Fitting a minibinder to archaemetzincin

The surface this binder covers on archaemetzincin, from Methanotrichaceae, is pieced together from helices, a strand and the loops around them. Much of it is nonpolar, with leucine, valine and phenylalanine set among small alanines and glycines. Arginines and exposed backbone offer polar partners alongside.

The target sequence is: MTTILLQPMGAVDVDLISFLHDELGSLFGAVEVRPEALIPEAARVPGRGQLAGGLVLSALPAPEGAEAVLGVIEEDLFVARTNFVFGLALGRKAMISLARLRQEFYGLPPNQGLLRERAKKEAVHELGHVFGLPHCPNAGCVMRFSRSIRETDFKSSRFCGRCLKTLESSGVLARS

The starting design, an 80-residue minibinder, is: MEELLRALAKEQGLDLNFDPEKISDPEARELAREFIKARKSGKLEEFFAELRKDLGGLPIHLVIKAFIIEILNALGPNNE

In silico complex, binder last:
């Protein structure tokens, strides 16, 4: 059974963390929510109002005996030569930013249900990378590359049949 | 610069002879091409100085680390 550490970085919406705990647990098995970790000040880029995503990812606590750690942060992320990223993954570490998943970022009224669905899609996508999945050409697959919130909203939160088969052979899915 | 780059790349697991054409994200691929060109022409200090501006003047070792992580993310398992 796969164990995932869910790591809030800074203060994060506790109801959203609880939602992700339940949803990721259903898909992957055991999820453990860690106490809030400090956002690395060295990753803060004042002139952009964003965090350098690679440096935040690097600062995630090591997963120890767990198969993965997924960081969740409220602040916006970027990598070089991009305006932003929704998340990133390397090795057994992944993370997502909620900043651009919120309707408020786009000047729209808050929508918690939409935030939850978007966060689930991004969390599952980055964990898919941790577990060895590449981007998928299937437009409905959660592993589809998304550059905009519209593309994220278009795809589902589920792996397609081909991606599921790959994950089943690696043993990371919860038995069901 | 080359020594620091090699040490950090080894630490993070990046093969510095990676093929930038395996990166599907066009922006990351172009950054990788620029890096390879700069390294071959002895202009790594200029390359990382430009990235340092983008990263708000962070210490150079953090700039290099961020770059390496970004390239690794873009390379595999199939580019982010």
């Amino acid at each position: 059974m796969t164990t995932i550490l869910l790591q809030p970085m800074g203060a994060v919406d506790v109801d959203l963390i609880s939602f992700l705990h339940d949803e990721l647990g259903s898909l992957f098995g055991a999820v453990e929510v860690r106490p809030e970790a400090l956002i690395p000040e060295a990753a803060r880029v004042p002139g952009r109002g964003q965090l350098a995503g690679g440096l935040v990812l690097s600062a995630l606590p090591a997963p120890e005996g767990a198969e993965a750690v997924l960081g969740v942060i409220e602040e916006d992320l970027f990598v070089a030569r991009t305006n932003f990223v929704f998340g990133l993954a390397l090795g057994r570490k992944a993370m997502i930013s909620l900043a651009r998943l919120r309707q408020e970022f786009y000047g729209l009224p808050p929508n918690q249900g939409l935030l939850r669905e978007r966060a689930k899609k991004e969390a599952v996508h980055e964990l898919g990378h941790v577990f060895g999945l590449p981007h998928c050409p299937n437009a409905g697959c959660v592993m589809r590359f998304s550059r905009s919130i519209r593309e994220t909203d278009f795809k589902s939160s589920r792996f397609c049949g081909r991606c599921l088969k790959t994950l089943e052979s690696s043993g990371v899915l919860a038995r069901s | 610069m080359e020594e620091l780059l090699r040490a950090l790349a080894k630490e993070q697991g990046l093969d510095l002879n990676f093929d930038p054409e395996k990166i599907s994200d066009p922006e990351a691929r172009e950054l990788a091409r620029e890096f390879i060109k700069a390294r071959k022409s002895g202009k790594l200090e200029e390359f990382f100085a430009e990235l340092r501006k983008d990263l708000g003047g962070l210490p150079i070792h953090l700039v290099i680390k961020a770059f390496i992580i970004e390239i690794l993310n873009a390379l595999g398992p199939n580019n982010e």

The binder's fourth helix supplies most of the starting interface, lying across the target's Gly54 and Leu55, the loop at Val79 and Ala80, and the strand from Leu88 to Leu90. Its second helix reaches target Arg81, and its third meets target Arg48 and Phe78. Each variant makes one or more swaps in the best design so far, called the template, and is compared with it. All the structures and outcomes here are computed, and none has been measured.

E70I is predicted to impair binding severely. Binder Glu70, on the fourth helix, rests against target Val79 and Ala80 and hydrogen bonds to the Ala80 backbone. With isoleucine, no reliable complex is predicted. Its side chain cannot form a hydrogen bond, which may leave that stretch of target backbone without a partner.

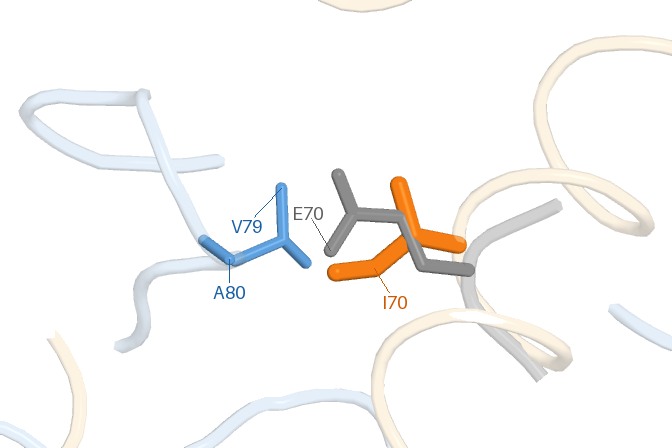
E70I beside target Val79 and Ala80, with the old side chain in gray, the new one in orange and target residues in blue. Here and below, any dashes link polar atoms that lie close in one sampled model; the discussion ignores those that don't recur across predictions.

With D54E, predicted affinity increases sharply. Binder Asp54, on the third helix, forms a salt bridge with target Arg48. Glutamate pairs with target Arg81 instead, hydrogen bonds to its backbone and lies against both it and Ala80. One extra methylene probably gives the same charge enough reach to engage this loop. This variant becomes the template.

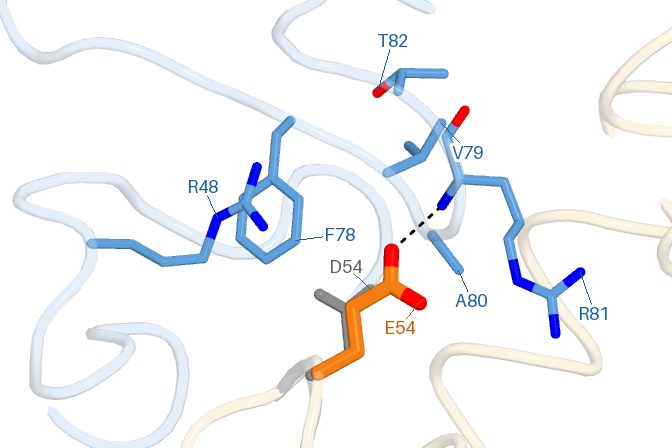
D54E with target Arg48 and the stretch from Phe78 to Thr82.

L31V/L51R ranks far worse. In the template, binder Leu31 leans on target Arg81 while binder Leu51 just grazes target Ala80, but the variant cannot be placed with confidence. Valine shortens the first side chain, and the new arginine may be repelled by Arg81. Either swap could be responsible.

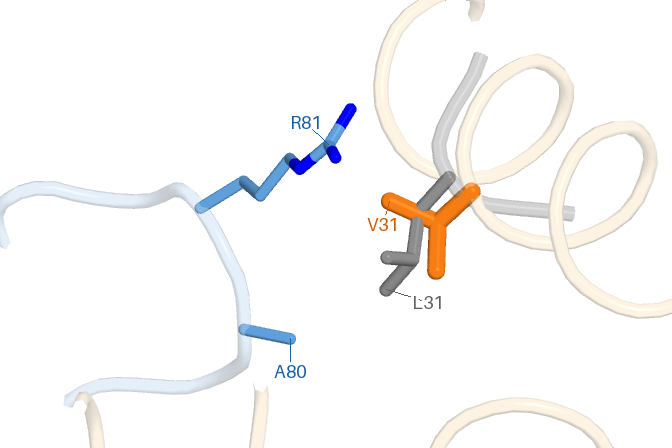
L31V next to target Ala80 and Arg81.

L62I is expected to reduce affinity greatly. Binder Leu62, which started against target Leu55, sits against target Ala42 in the current template. Isoleucine is the same size, yet the prediction no longer settles on a binding arrangement. Its branch lies closer to the backbone, so shape seems to matter here as well as hydrophobicity.

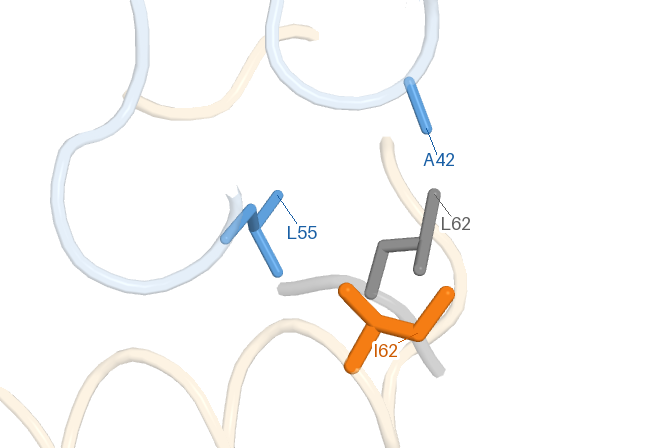
L62I with target Ala42 and Leu55.

For I69F/N78V, predicted affinity decreases steeply. Binder Ile69 covers target Gly54, whereas binder Asn78, in the tail after the fourth helix, has no consistent partner. The variant yields no trustworthy complex. Glycine lets a neighboring helix come close and may leave too little room for a phenyl ring, although the tail swap could also contribute.

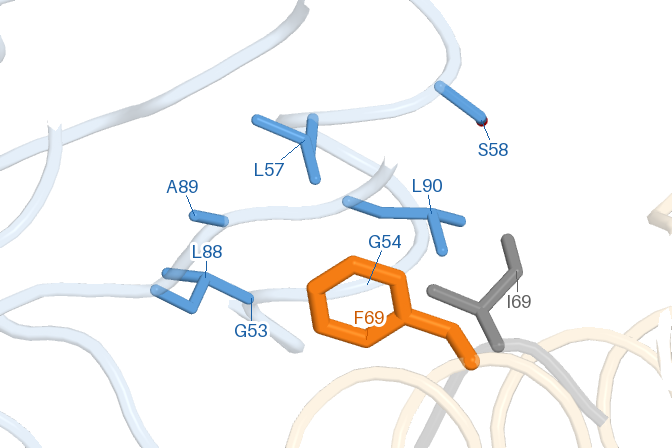
I69F among target residues including Gly54, Leu57, Ser58 and Leu90.

I69V leaves predicted affinity about the same. Valine covers target Gly54 just as binder Ile69 does, suggesting that a smaller branched, nonpolar side chain is enough for this spot. With no clear gain, the template keeps isoleucine.

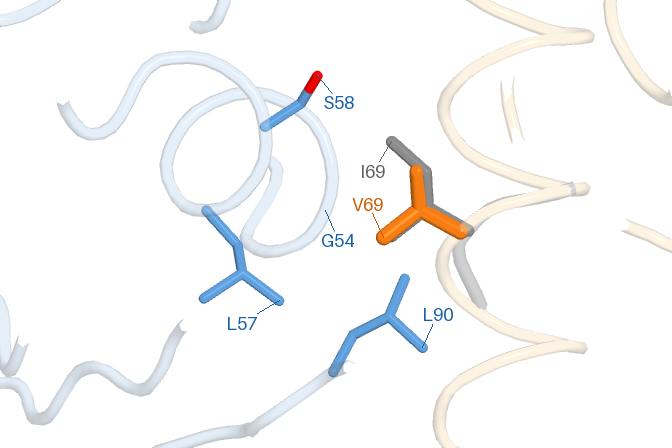
I69V facing target Gly54, Leu57, Ser58 and Leu90.

A66F ranks far below the template. Binder Ala66 tucks its methyl group against target Leu55, and phenylalanine leaves the binder without a dependable docked position. The likely reason is crowding, since a ring in so close a contact could hold the fourth helix away from the target.

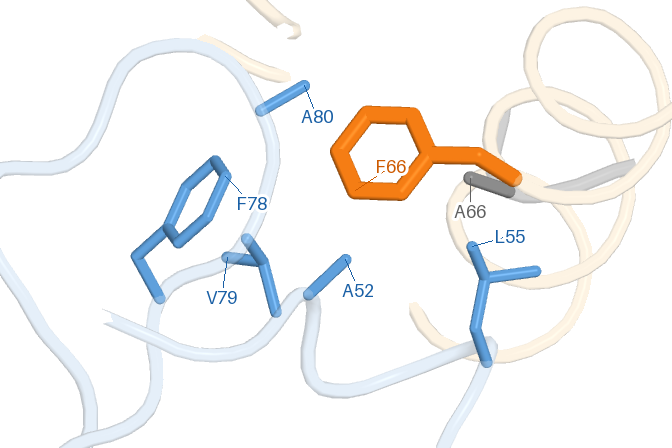
A66F with target Ala52, Leu55, Phe78, Val79 and Ala80.

L62A/N78A is predicted to impair binding. Binder residue 62 gives up its contact with target Ala42 and only brushes target Leu55. In the binder's tail, Ala78 lightly touches target Pro134, and Pro77 regains a contact with target Leu133 that was lost with D54E. Removing leucine's nonpolar bulk is a plausible cost, but neither swap is tested alone.

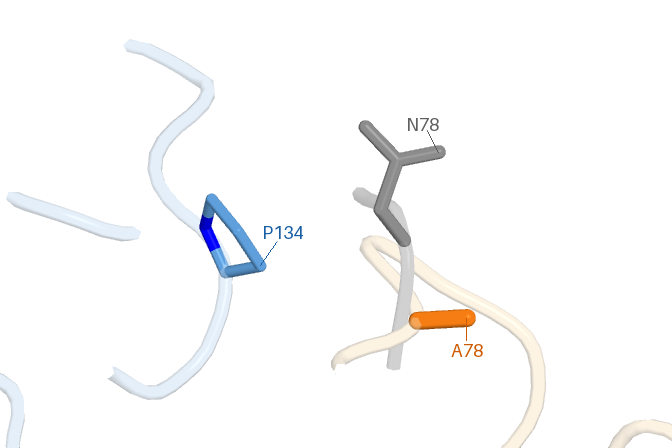
N78A near target Pro134.

With N78P, predicted affinity decreases by a wide margin. Neither asparagine nor proline holds a steady contact with the target from binder position 78, so the contacts do not explain the result.

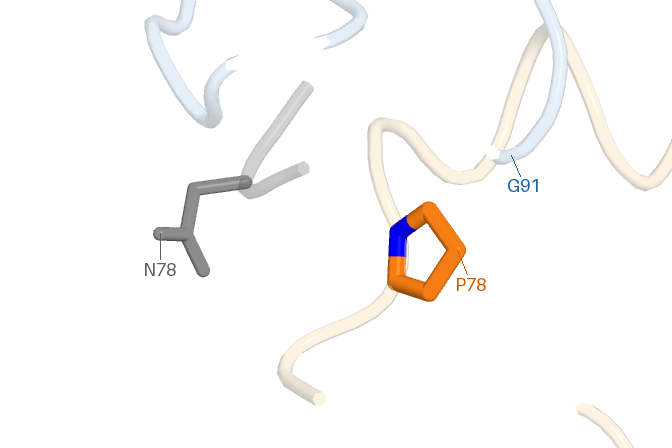
N78P near target Gly91, with the old binder laid onto the new pose.

I69S ranks much worse. The packing of binder Ile69 over target Gly54 gives way to a complex too uncertain to interpret. Given that valine is tolerated, serine is probably too small or too polar to cover this patch, where its hydroxyl could end up buried without a partner.

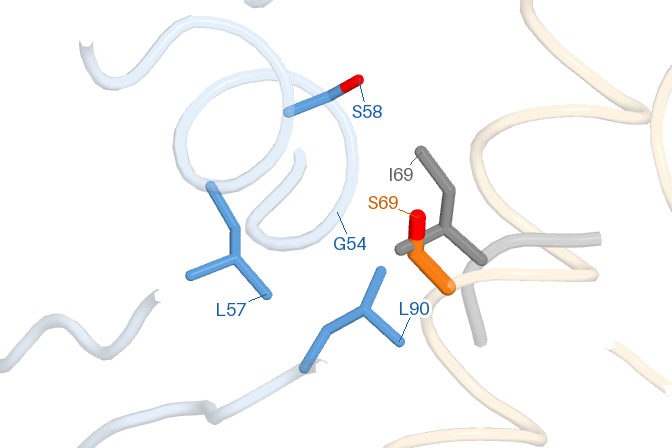
I69S opposite target Gly54, Leu57, Ser58 and Leu90.

E34Q/N73E is expected to reduce affinity substantially. The salt bridge from binder Glu34 to target Arg81 becomes a hydrogen bond. Binder residue 73 loses its hydrogen bond to the backbone of target Ala89 and rests on Leu88, while binder Glu54 slips off target Ala80. Losing a charge pair and setting a charge beside a leucine could each be costly, and their shares are unknown.

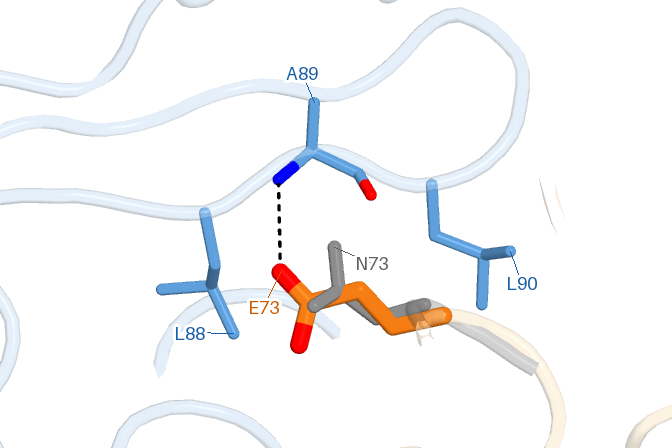
N73E alongside target Leu88, Ala89 and Leu90.

A66I brings a large decrease in predicted affinity. Where binder Ala66 fits against target Leu55, isoleucine gives no convincing fit for the binder at all. Both larger residues tried here are hydrophobic and both fare badly, which points to a shortage of space.

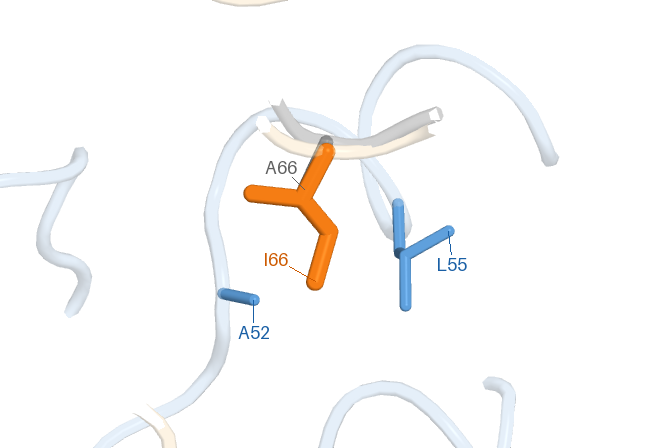
A66I beside target Ala52 and Leu55.

E70W is predicted to impair binding heavily. Tryptophan keeps binder Glu70's contact with target Val79 but loses the packing and backbone hydrogen bond at Ala80, and binder Glu54 also comes away from that alanine. Together with E70I, this suggests that nonpolar bulk cannot stand in for glutamate's polar link to the loop.

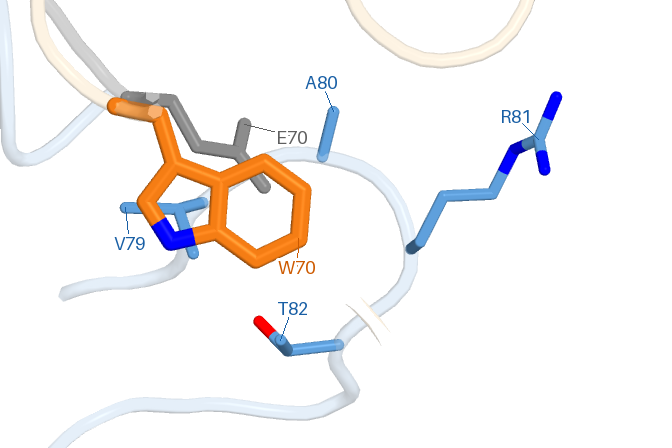
E70W with target Val79, Ala80, Arg81 and Thr82.

L55F ranks far better. The binder's Leu55, on its third helix, touches target Phe78. Phenylalanine keeps that contact and extends to target Ala52 and Ala80, although binder Glu54 no longer rests on the latter. The broad, flat ring appears to fill a nonpolar recess that leucine only partly occupies. The swap joins D54E in the template.

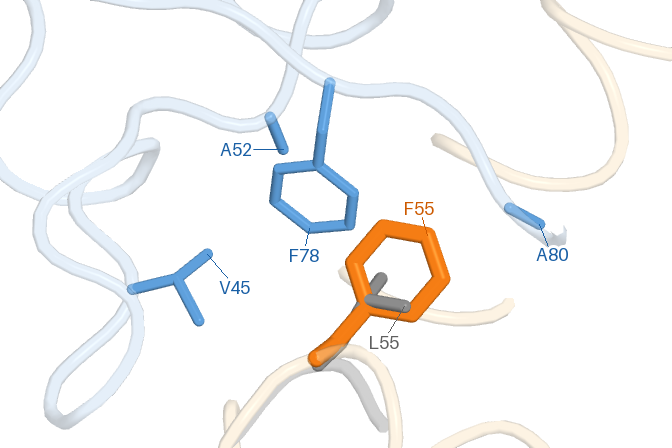
L55F among target Val45, Ala52, Phe78 and Ala80.

N73W/E80Q is expected to enhance affinity. Binder residue 73 trades its hydrogen bond to the target's Ala89 backbone for packing against target Val79 and Leu88, nonpolar neighbors suited to an indole ring. Binder Glu80 sits near the like charge of target Glu126, whereas neutral Gln80 just skims target His135. The backbone of binder Asn78 also gains a hydrogen bond to target His129, and binder Pro77 leaves target Gly132. Added packing, relief of repulsion or both may account for the gain, and the pair is carried forward together.

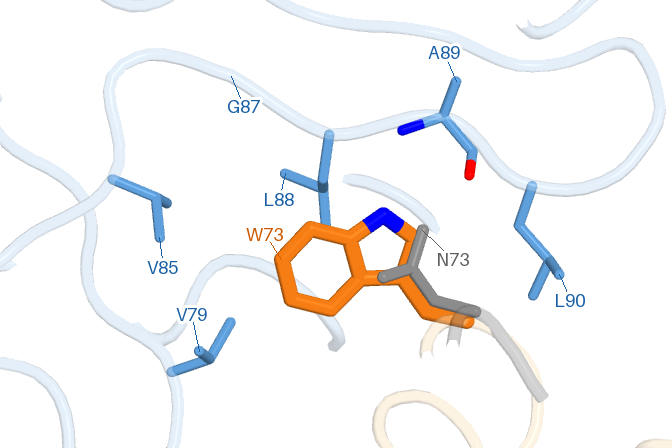
N73W with target Val79, Val85 and the strand from Gly87 to Leu90.

With F55L, predicted affinity decreases sharply. Returning to leucine at binder position 55 retains target Phe78 but gives up Ala52 and Ala80, and binder Asn78 loses its hydrogen bond to target His129. The reversal supports the value of the ring in this newer template too, so phenylalanine stays.

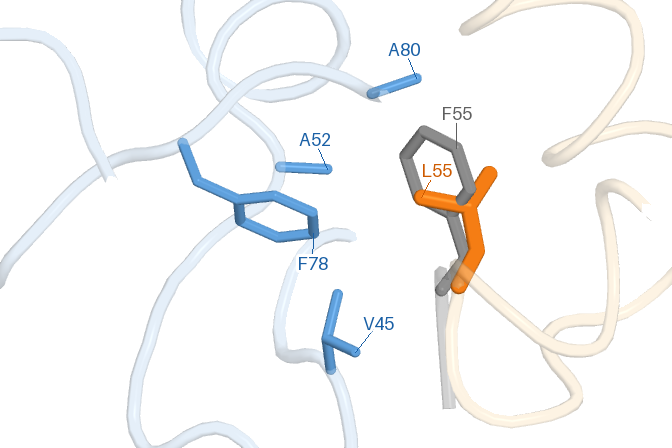
F55L with target Val45, Ala52, Phe78 and Ala80.

N78P, tried on the current template, ranks about the same. Binder Asn78 now hydrogen bonds to the backbone of target Ala89, lies against target His129 and bonds to that histidine through its own backbone. Proline keeps no lasting contact, so these interactions seem dispensable. The contacts do not reveal why the same swap was so costly earlier. Asparagine is retained.

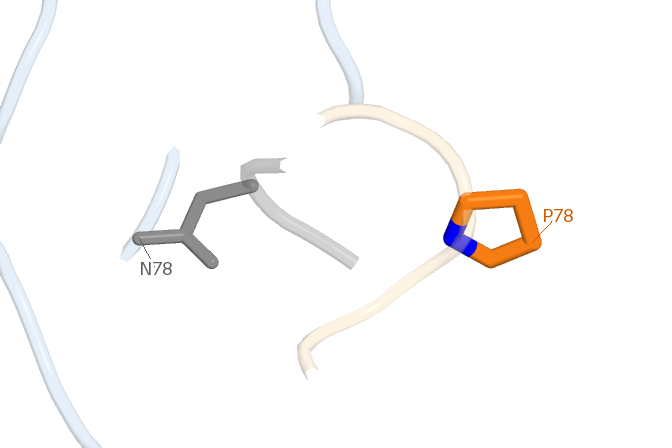
N78P with the old binder laid onto the new pose and no target residue close enough to draw.

P77A makes little difference to predicted affinity. Binder Pro77 only grazes target Leu133 and Pro134, and alanine makes an equally faint contact with target His135. Binder Asn78 loses its hold on target His129 at no evident cost, again suggesting that this contact contributes little. The template is unchanged.

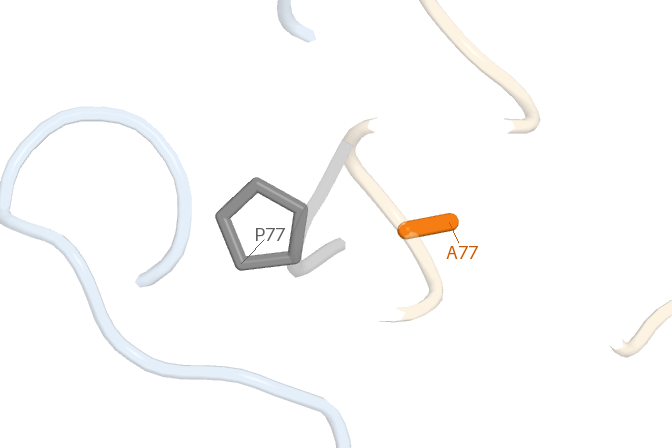
P77A with the old binder laid onto the new pose and no target residue near enough to show.

The best design overall carries D54E/L55F/N73W/E80Q. It ranks far better than the start, and its interface is predicted with confidence.

Its sequence is: MEELLRALAKEQGLDLNFDPEKISDPEARELAREFIKARKSGKLEEFFAELRKEFGGLPIHLVIKAFIIEILWALGPNNQ

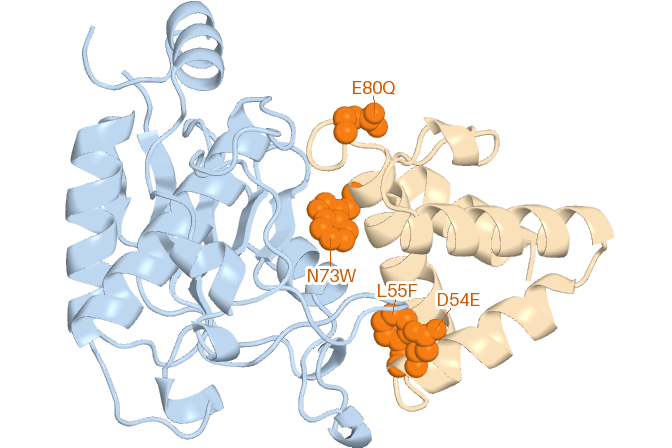
The whole final complex, with the target in pale blue, the binder in pale orange and the side chains changed by D54E/L55F/N73W/E80Q as orange spheres.

Against this target, the predictions favor a binder that engages the loop from Phe78 to Arg81 with both polar and nonpolar groups. Binder position 54 does much better with glutamate than aspartate, reaching the side chain and backbone of target Arg81. Position 55 prefers phenylalanine to leucine, spanning target Ala52, Phe78 and Ala80. Position 70 favors glutamate, with its backbone hydrogen bond to the loop, over isoleucine or tryptophan. Binder Leu31 and Glu34 also meet Arg81 and are sensible to keep, though each was changed only as part of a pair.

Along the rest of the binder's fourth helix, the predictions favor closely matched shapes: leucine at 62, a small alanine at 66, and isoleucine or valine at 69. Binder Lys65 and Leu72 also contact the target but were never varied. Tryptophan at 73 is favored in combination with neutral glutamine at 80. The changes to avoid are extra bulk at 66, serine at 69 and even the conservative isoleucine at 62. Contacts from tail positions 77 and 78 appear to matter less in the final design, although proline at 78 remains a risk because its predicted effect depends on the rest of the binder.